# Editing a nanobody against a YdhG-like protein

The surface we are looking at is a patch of beta strands and neighbouring loops, with exposed tyrosines among charged and polar side chains. It belongs to a YdhG-like domain-containing protein from Sphingobacteriaceae, and a nanobody covers it with its three binding loops, CDR1, CDR2 and CDR3. Every structure and outcome here comes from computation, not measurement.

The target sequence: MPAKNIDEYISGFPADIQRRLQEVRTAIKQAVPEAEEAIKYAIPTFVLNGNIVSFAAYKNHIGVYPVPKGDEKFERAIASFKAEKSTAQFRHNMPIPLQMISELTRLRVKEMSEEAAVKKIK

The starting nanobody: EVQLVESGGGLVQPGGSLRLSCVGSGRLFESFPMGWYRQAPGQEPEFLARIYIGDILEYADSVKGRFTISRDLAKSTVYLQMDYLKPEDTAVYYCNAIDIESWKEAWGQGTQVTVSS

Folding the sequences together gives this model.
Amino acid sequence: MPAKNIDEYISGFPADIQRRLQEVRTAIKQAVPEAEEAIKYAIPTFVLNGNIVSFAAYKNHIGVYPVPKGDEKFERAIASFKAEKSTAQFRHNMPIPLQMISELTRLRVKEMSEEAAVKKIK
Amino acid sequence: EVQLVESGGGLVQPGGSLRLSCVGSGRLFESFPMGWYRQAPGQEPEFLARIYIGDILEYADSVKGRFTISRDLAKSTVYLQMDYLKPEDTAVYYCNAIDIESWKEAWGQGTQVTVSS
């Protein structure tokens, strides 16, 4: 059964993976303190006027979705982590670039705010 | 961009079994939750089962214990094993995939399952 909240989701993993998941969660929360926590399709999801970012643990990495478009500096920094269509993958045996996850999250909020502004004009 | 094709439906007697397959054209099924729904004529669509990232499983109460969802990522395929079939299981069965990166759903065209003597 899918977890009901992010605490329950994280509690289902080995201790070292739990710590890494908490670091990712904290980086997102610190970047956008007003976002709410949820579980969407069985994975942790942060919500602020829609789904901002989700993250999940896999066997060998943590995935963070979706990766927004950013400036040249951001694109260069995240390039080695990108996979699939719009996923960033952070291997369990490597340090997690928490500042990059925070920046990713802020970019997502900016992207969604621009989309919401277009909707209101209608 | 993900296309889904169901197969394995057909006519089966009550108490019988069928295994449905759903093949996806996309490469990245590990990250996509995949599931099965059914719809009988004149009825609302019914959720049956889903497999999530990390092989977390969810079943509707109506099929728990009789239906089993599984997947083979190497073949980009999701399965629904249906045992102890009843006439009320007669429906068109659809698989679906959720692109977690965009939260868009992809649906197959469906496969007919008929349980009748």

Numbering runs sequentially along each chain, with no antibody scheme. Each step edits the best design so far, which we call the parent.

## Proline in place of Ile53, tyrosine in place of Ile100

We begin with two isoleucines. Ile53, in CDR2, rests on the target's Ile43, Ala56 and Tyr58; Ile100, in CDR3, on its Ile43 and Tyr65. Predicted affinity is much higher, and this becomes the parent. Pro53 keeps only Tyr58, while Tyr100 retains the old packing and adds a hydrogen bond to the backbone of target Tyr41. A ring with a polar tip plausibly suits that spot, though this step cannot divide the credit.

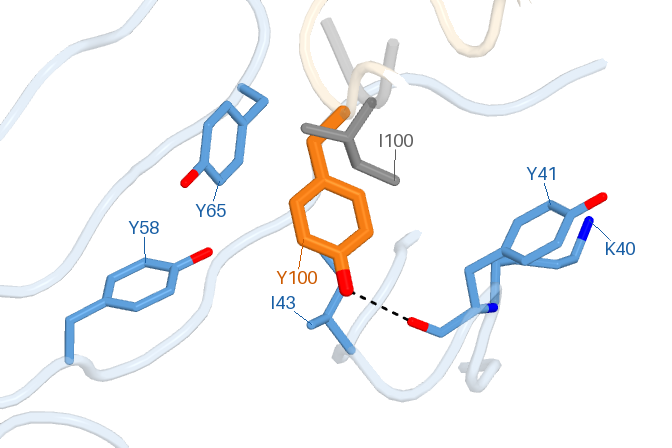
Tyrosine (orange) in place of Ile100 (gray), with target residues including Tyr41, Ile43 and Tyr65 in blue. Here and below, any dashes link polar atoms that lie close in one sampled model; the text counts only contacts that most of the models share.

## Glycine in place of Glu101

Glu101, in CDR3, hydrogen-bonds to the backbone of the target loop from Lys85 to Thr87, and to the Thr87 side chain. The modelled interface deteriorates. Glycine only grazes the target, so the missing carboxylate is a likely cause.

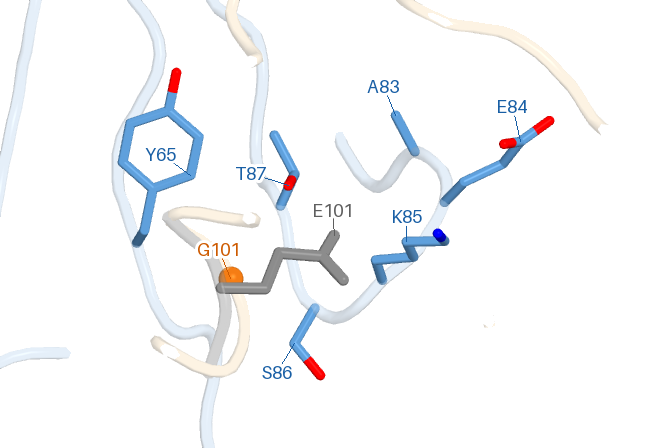
Glycine in place of Glu101, by target Lys85, Ser86 and Thr87.

## Alanine in place of Glu101

Now the same loop-binding glutamate is cut to a methyl group. The predicted effect is negative. Alanine leans on target Ser86 but makes none of the hydrogen bonds, which suggests that glycine's flexibility was not the whole problem.

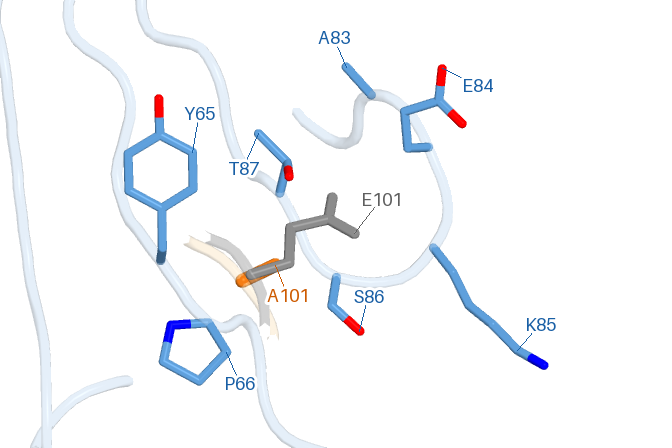
Alanine in place of Glu101, by target Ser86 and Thr87.

## Histidine in place of Phe29

Phe29, in CDR1, has no steady contact with the target. The variant is far inferior by the score, with no reliable binding pose. The contacts do not explain this.

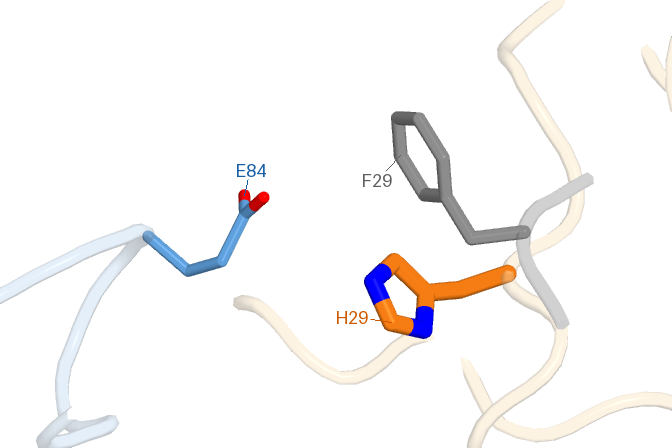
Histidine in place of Phe29, overlaid on the parent's pose near target Glu84.

## Leucine in place of Arg27

Arg27, also in CDR1, forms a salt bridge with target Glu84. Predicted affinity is much lower. Leucine finds no lasting partner, and binder Ile56 slips off the target's N-terminus. Perhaps the charge pair helps steady this parent's whole pose.

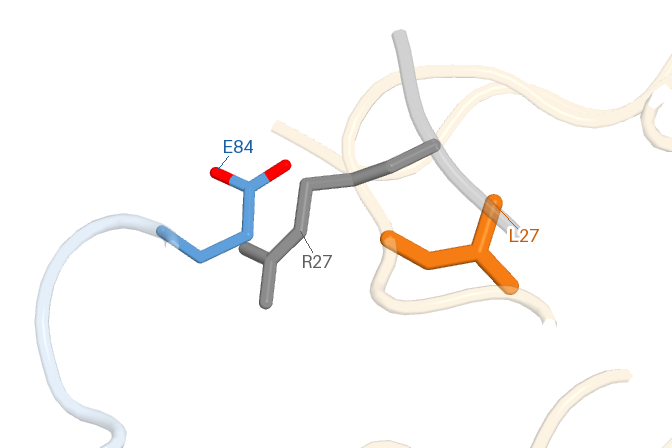
Leucine in place of Arg27 near target Glu84, with the parent overlaid on the new pose.

## Tryptophan in place of Ile56

Ile56, in CDR2, sits against the target's Met1 and Pro2. The modelled interface deteriorates sharply, and no trustworthy pose emerges. The large indole may simply not fit there.

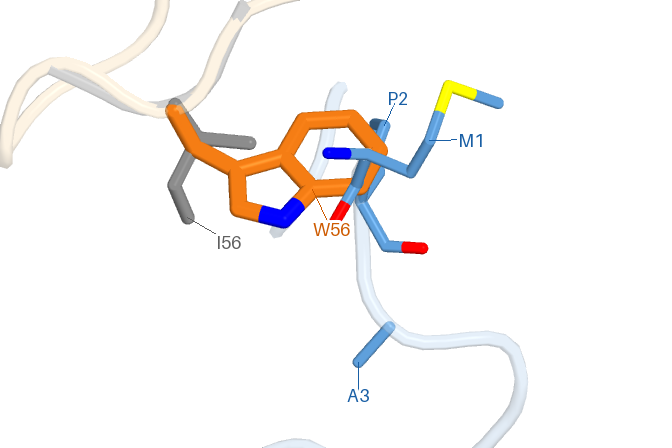
Tryptophan in place of Ile56, overlaid on the parent's pose by target Met1 and Pro2.

## Lysine in place of Arg27, alanine in place of Tyr52

Arg27 pairs with target Glu84, while Tyr52, in CDR2, lies against target Pro2, Tyr41 and Ala42. The predicted effect is strongly negative, and the pose is uncertain. Lysine preserves the charge, so we might suspect the lost ring, but either edit could be responsible.

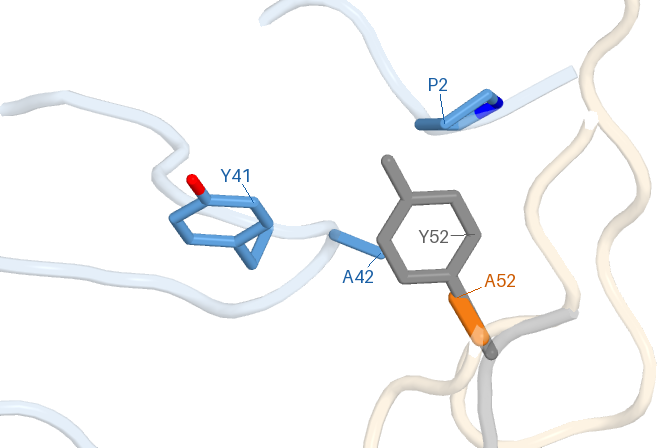
Alanine in place of Tyr52, overlaid on the parent's pose by target Pro2, Tyr41 and Ala42.

## Methionine in place of Arg27, phenylalanine in place of Tyr100

Here the edits meet the salt bridge to target Glu84 and the hydrogen bond to the target's Tyr41 backbone. By the score, the pair is far inferior, with no dependable pose. Neither new side chain can make its predecessor's polar contact, and both losses may matter.

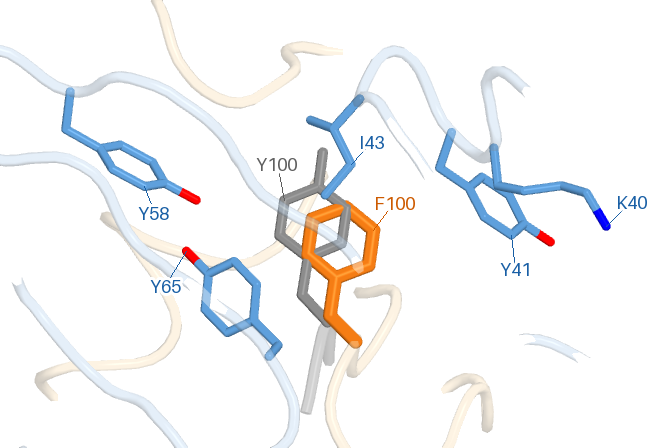
Phenylalanine in place of Tyr100, by target Tyr41, Ile43 and Tyr65.

## Isoleucine in place of Phe29, asparagine in place of Tyr100

Phe29 has no regular partner, whereas Tyr100 spans target Tyr41, Ile43 and Tyr65. Predicted affinity is far lower, and the binder is not placed with confidence. Asparagine is probably too short for that span, although the other edit clouds the reading.

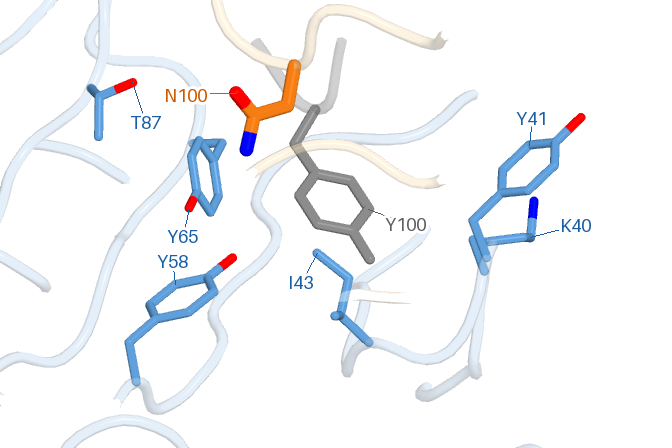
Asparagine in place of Tyr100, overlaid on the parent's pose by target Tyr41, Ile43 and Tyr65.

## Histidine in place of Tyr52, tryptophan in place of Glu101

Tyr52 covers target Pro2, Tyr41 and Ala42, and Glu101 holds the target's Ser86 loop. The modelled interface deteriorates badly, leaving no credible pose. Tryptophan cannot accept hydrogen bonds as a carboxylate does, and histidine offers less packing surface; either could contribute.

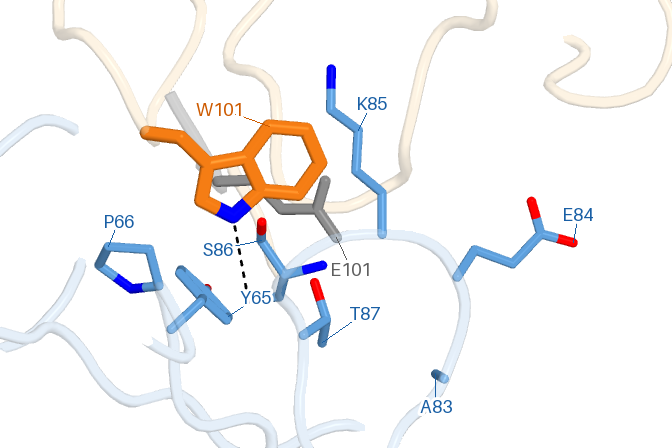
Tryptophan in place of Glu101, by target Lys85, Ser86 and Thr87.

## Tryptophan in place of Ser31, glutamate in place of Trp103

Ser31, in CDR1, touches target Tyr58, and Trp103, in CDR3, lies over target Lys40, Tyr41 and Ile43. The predicted effect is negative. Trp31 spreads across the target's strands, and Glu103 forms a salt bridge with target Lys40. But the pose shifts and CDR2 loses contacts with target Met1, Pro2 and Tyr58, which may outweigh those gains.

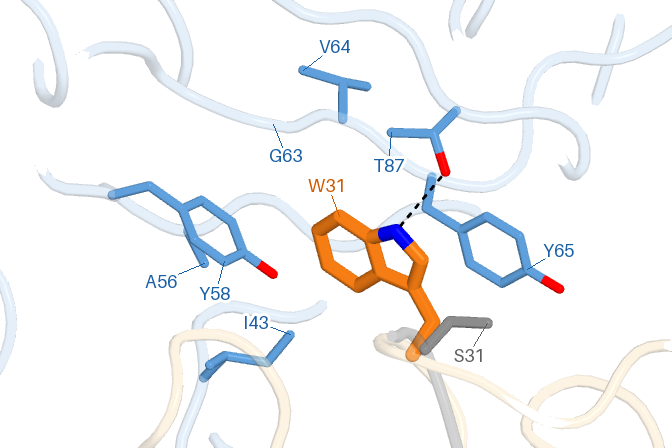
Tryptophan in place of Ser31 by target Ile43, Tyr58 and Tyr65, with the parent overlaid on the new pose.

## Alanine in place of Arg27, leucine in place of Ser31

Both sit in CDR1, Arg27 against target Glu84 and Ser31 against target Tyr58. Predicted affinity is much lower, with no convincing pose. The lost charge, the added bulk or both could be the cause.

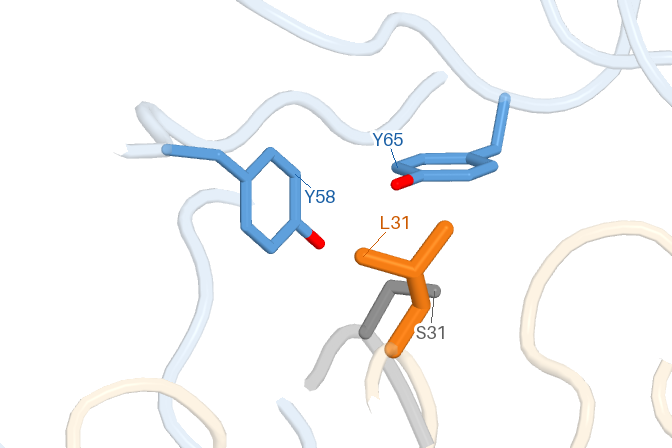
Leucine in place of Ser31, overlaid on the parent's pose by target Tyr58 and Tyr65.

## Valine in place of Ile98

Ile98, in CDR3, presses on target Tyr41, and the edit trims away one carbon. The modelled interface improves, giving us a new parent. Valine touches the same tyrosine, so the contacts offer no clear reason; a smaller branched group may fit more comfortably.

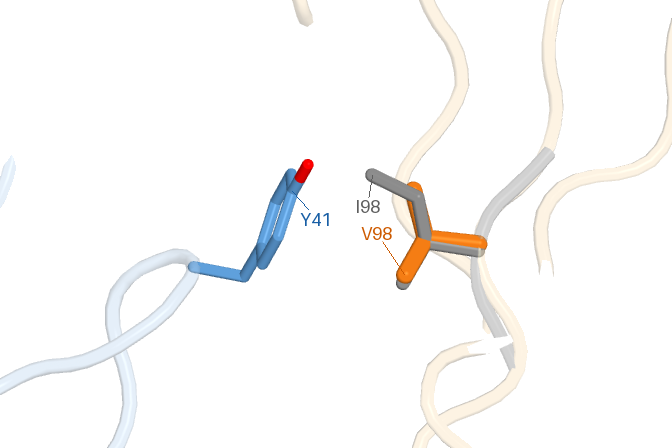
Valine in place of Ile98, beside target Tyr41.

## Tyrosine in place of Ser31, glutamate in place of Leu57

Ser31 meets target Tyr58, and Leu57, in CDR2, makes a backbone-to-backbone hydrogen bond with target Met1. This design is far inferior by the score, and its pose is unreliable. Glutamate could in principle keep a backbone bond, so crowding at position 31 is a suspect, though not an isolated one.

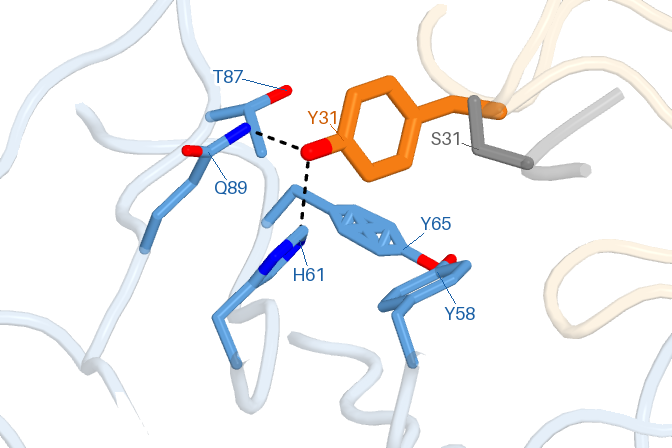
Tyrosine in place of Ser31, by target Tyr58 and Tyr65.

## Tyrosine in place of Phe32, alanine in place of Glu101

Phe32, in CDR1, makes no consistent contact, while Glu101 is bonded to the target's Ser86 loop. Predicted affinity is lower. Tyr32 gains a hydrogen bond to target Lys85, but that apparently cannot make up for Ala101 merely resting on target Ser86.

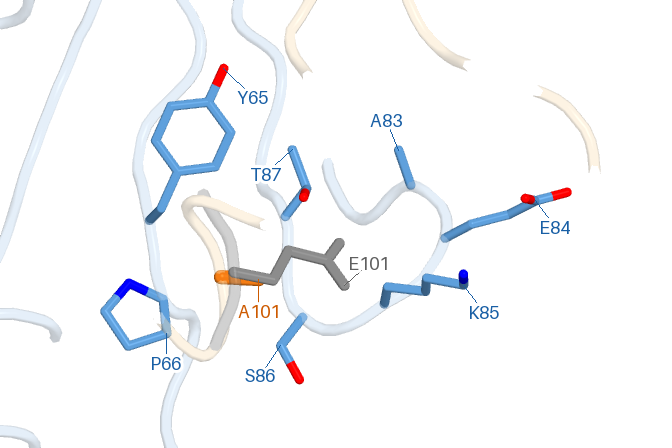
Alanine in place of Glu101, by target Lys85, Ser86 and Thr87.

## Isoleucine in place of Tyr100

This step restores the starting residue where tyrosine contacts target Tyr41, Ile43 and Tyr65. The predicted effect is strongly negative. Isoleucine keeps only Tyr65, and the pose moves. With this edit isolated, we can infer that the tyrosine contributed to the first step's gain.

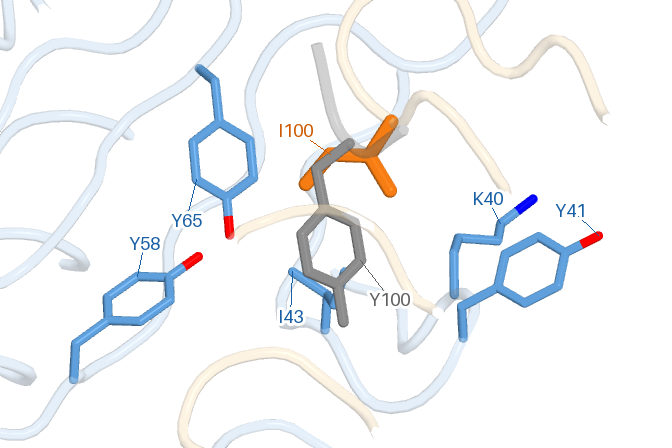
Isoleucine in place of Tyr100, by target Tyr41, Ile43 and Tyr65.

## Aspartate in place of Phe29, methionine in place of Trp103

Phe29 still lacks a steady partner, and Trp103 covers target Lys40, Tyr41 and Ile43. The result is superior by the score, and both edits pass into the parent. Asp29 finds no partner either, and Met103 keeps the tryptophan's contacts. Binder Glu58 now packs against target Pro2, and binder Glu105 against target Tyr41. Flexible methionine may let the loops settle closer, but neither edit was tried alone.

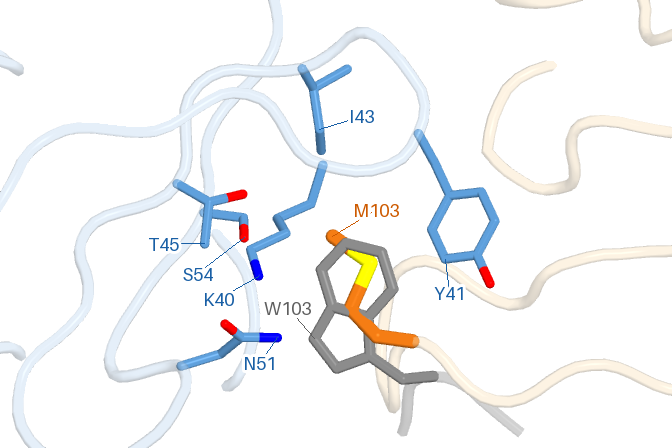
Methionine in place of Trp103, by target Lys40, Tyr41 and Ile43.

## Leucine in place of Ser31, glutamine in place of Glu105

In this parent, Ser31 touches target Tyr65, and Glu105, in CDR3, hydrogen-bonds to target Tyr41. The modelled interface deteriorates severely, and no pose is well supported. Leucine may crowd the strands, or the neutral amide may be a weaker acceptor than the carboxylate.

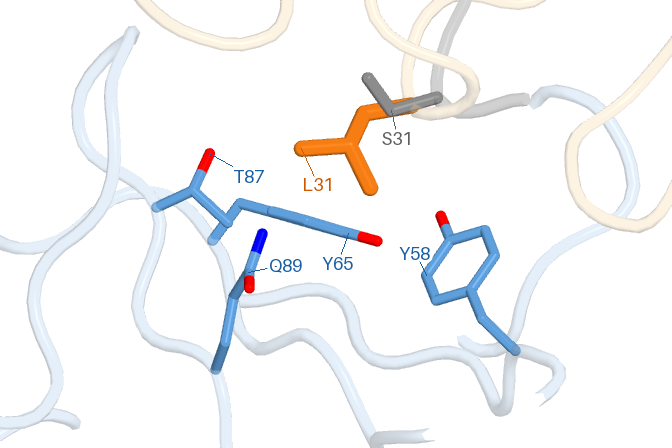
Leucine in place of Ser31, by target Tyr58 and Tyr65.

## Isoleucine in place of Tyr100, alanine in place of Glu101

These neighbours hydrogen-bond to the target backbone, Tyr100 at Tyr41 and Glu101 at Ser86 and Thr87. Predicted affinity is far lower. Ile100 still touches target Tyr41 and Tyr65, and Ala101 touches target Pro66, but those bonds are gone. As the single edits suggested, packing alone seems insufficient here.

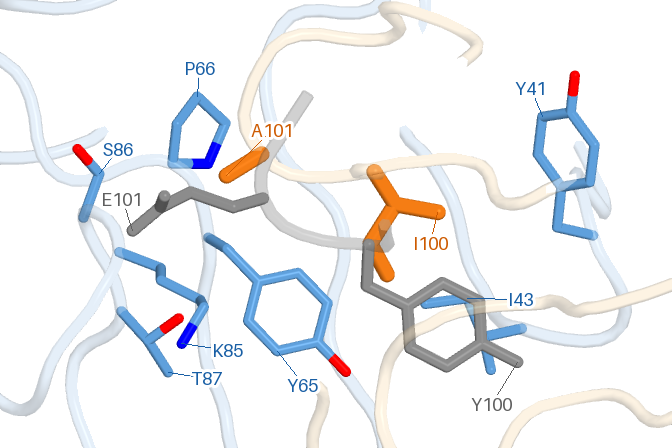
Isoleucine in place of Tyr100 and alanine in place of Glu101, by target Tyr41, Tyr65, Ser86 and Thr87.

## What this target wants

The best design carries Asp29, Pro53, Val98, Tyr100 and Met103. It is far superior to the start by the score, and its interface is modelled with confidence.

Its sequence: EVQLVESGGGLVQPGGSLRLSCVGSGRLDESFPMGWYRQAPGQEPEFLARIYPGDILEYADSVKGRFTISRDLAKSTVYLQMDYLKPEDTAVYYCNAVDYESMKEAWGQGTQVTVSS

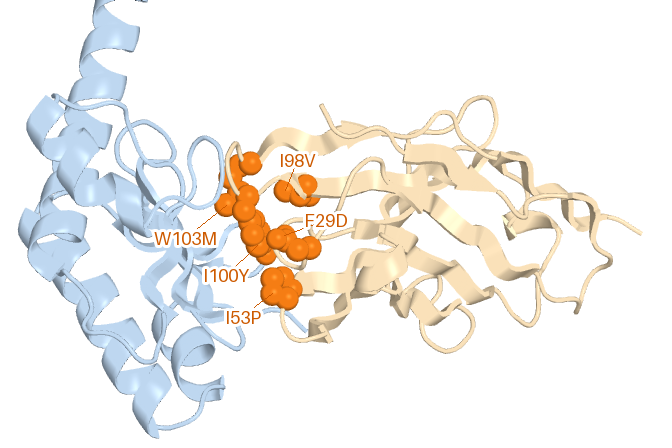
The final complex, with the target pale blue, the binder pale orange and the changed side chains as orange spheres.

The predictions favor a binder gathered around target Tyr41, which meets the nanobody's Arg50, Tyr52, Val98, Tyr100, Met103 and Glu105. The clearest preferences are tyrosine at binder position 100, packing while it bonds to the target backbone, and glutamate at 101, accepting hydrogen bonds from the target's Ser86 loop. A compact hydrophobic side chain suits 98, and methionine works at 103, at least alongside Asp29. In CDR2, the predictions support keeping Tyr52 and Ile56 against target Pro2.

They argue against tryptophan at binder position 56 and against stripping the polar groups from 100 and 101. Every design that enlarged Ser31 or replaced Arg27 also fared worse, though mostly alongside other edits, and Arg27 is not among the final contacts. Position 29 calls for care too, since it can sway the prediction without any steady contact with the target.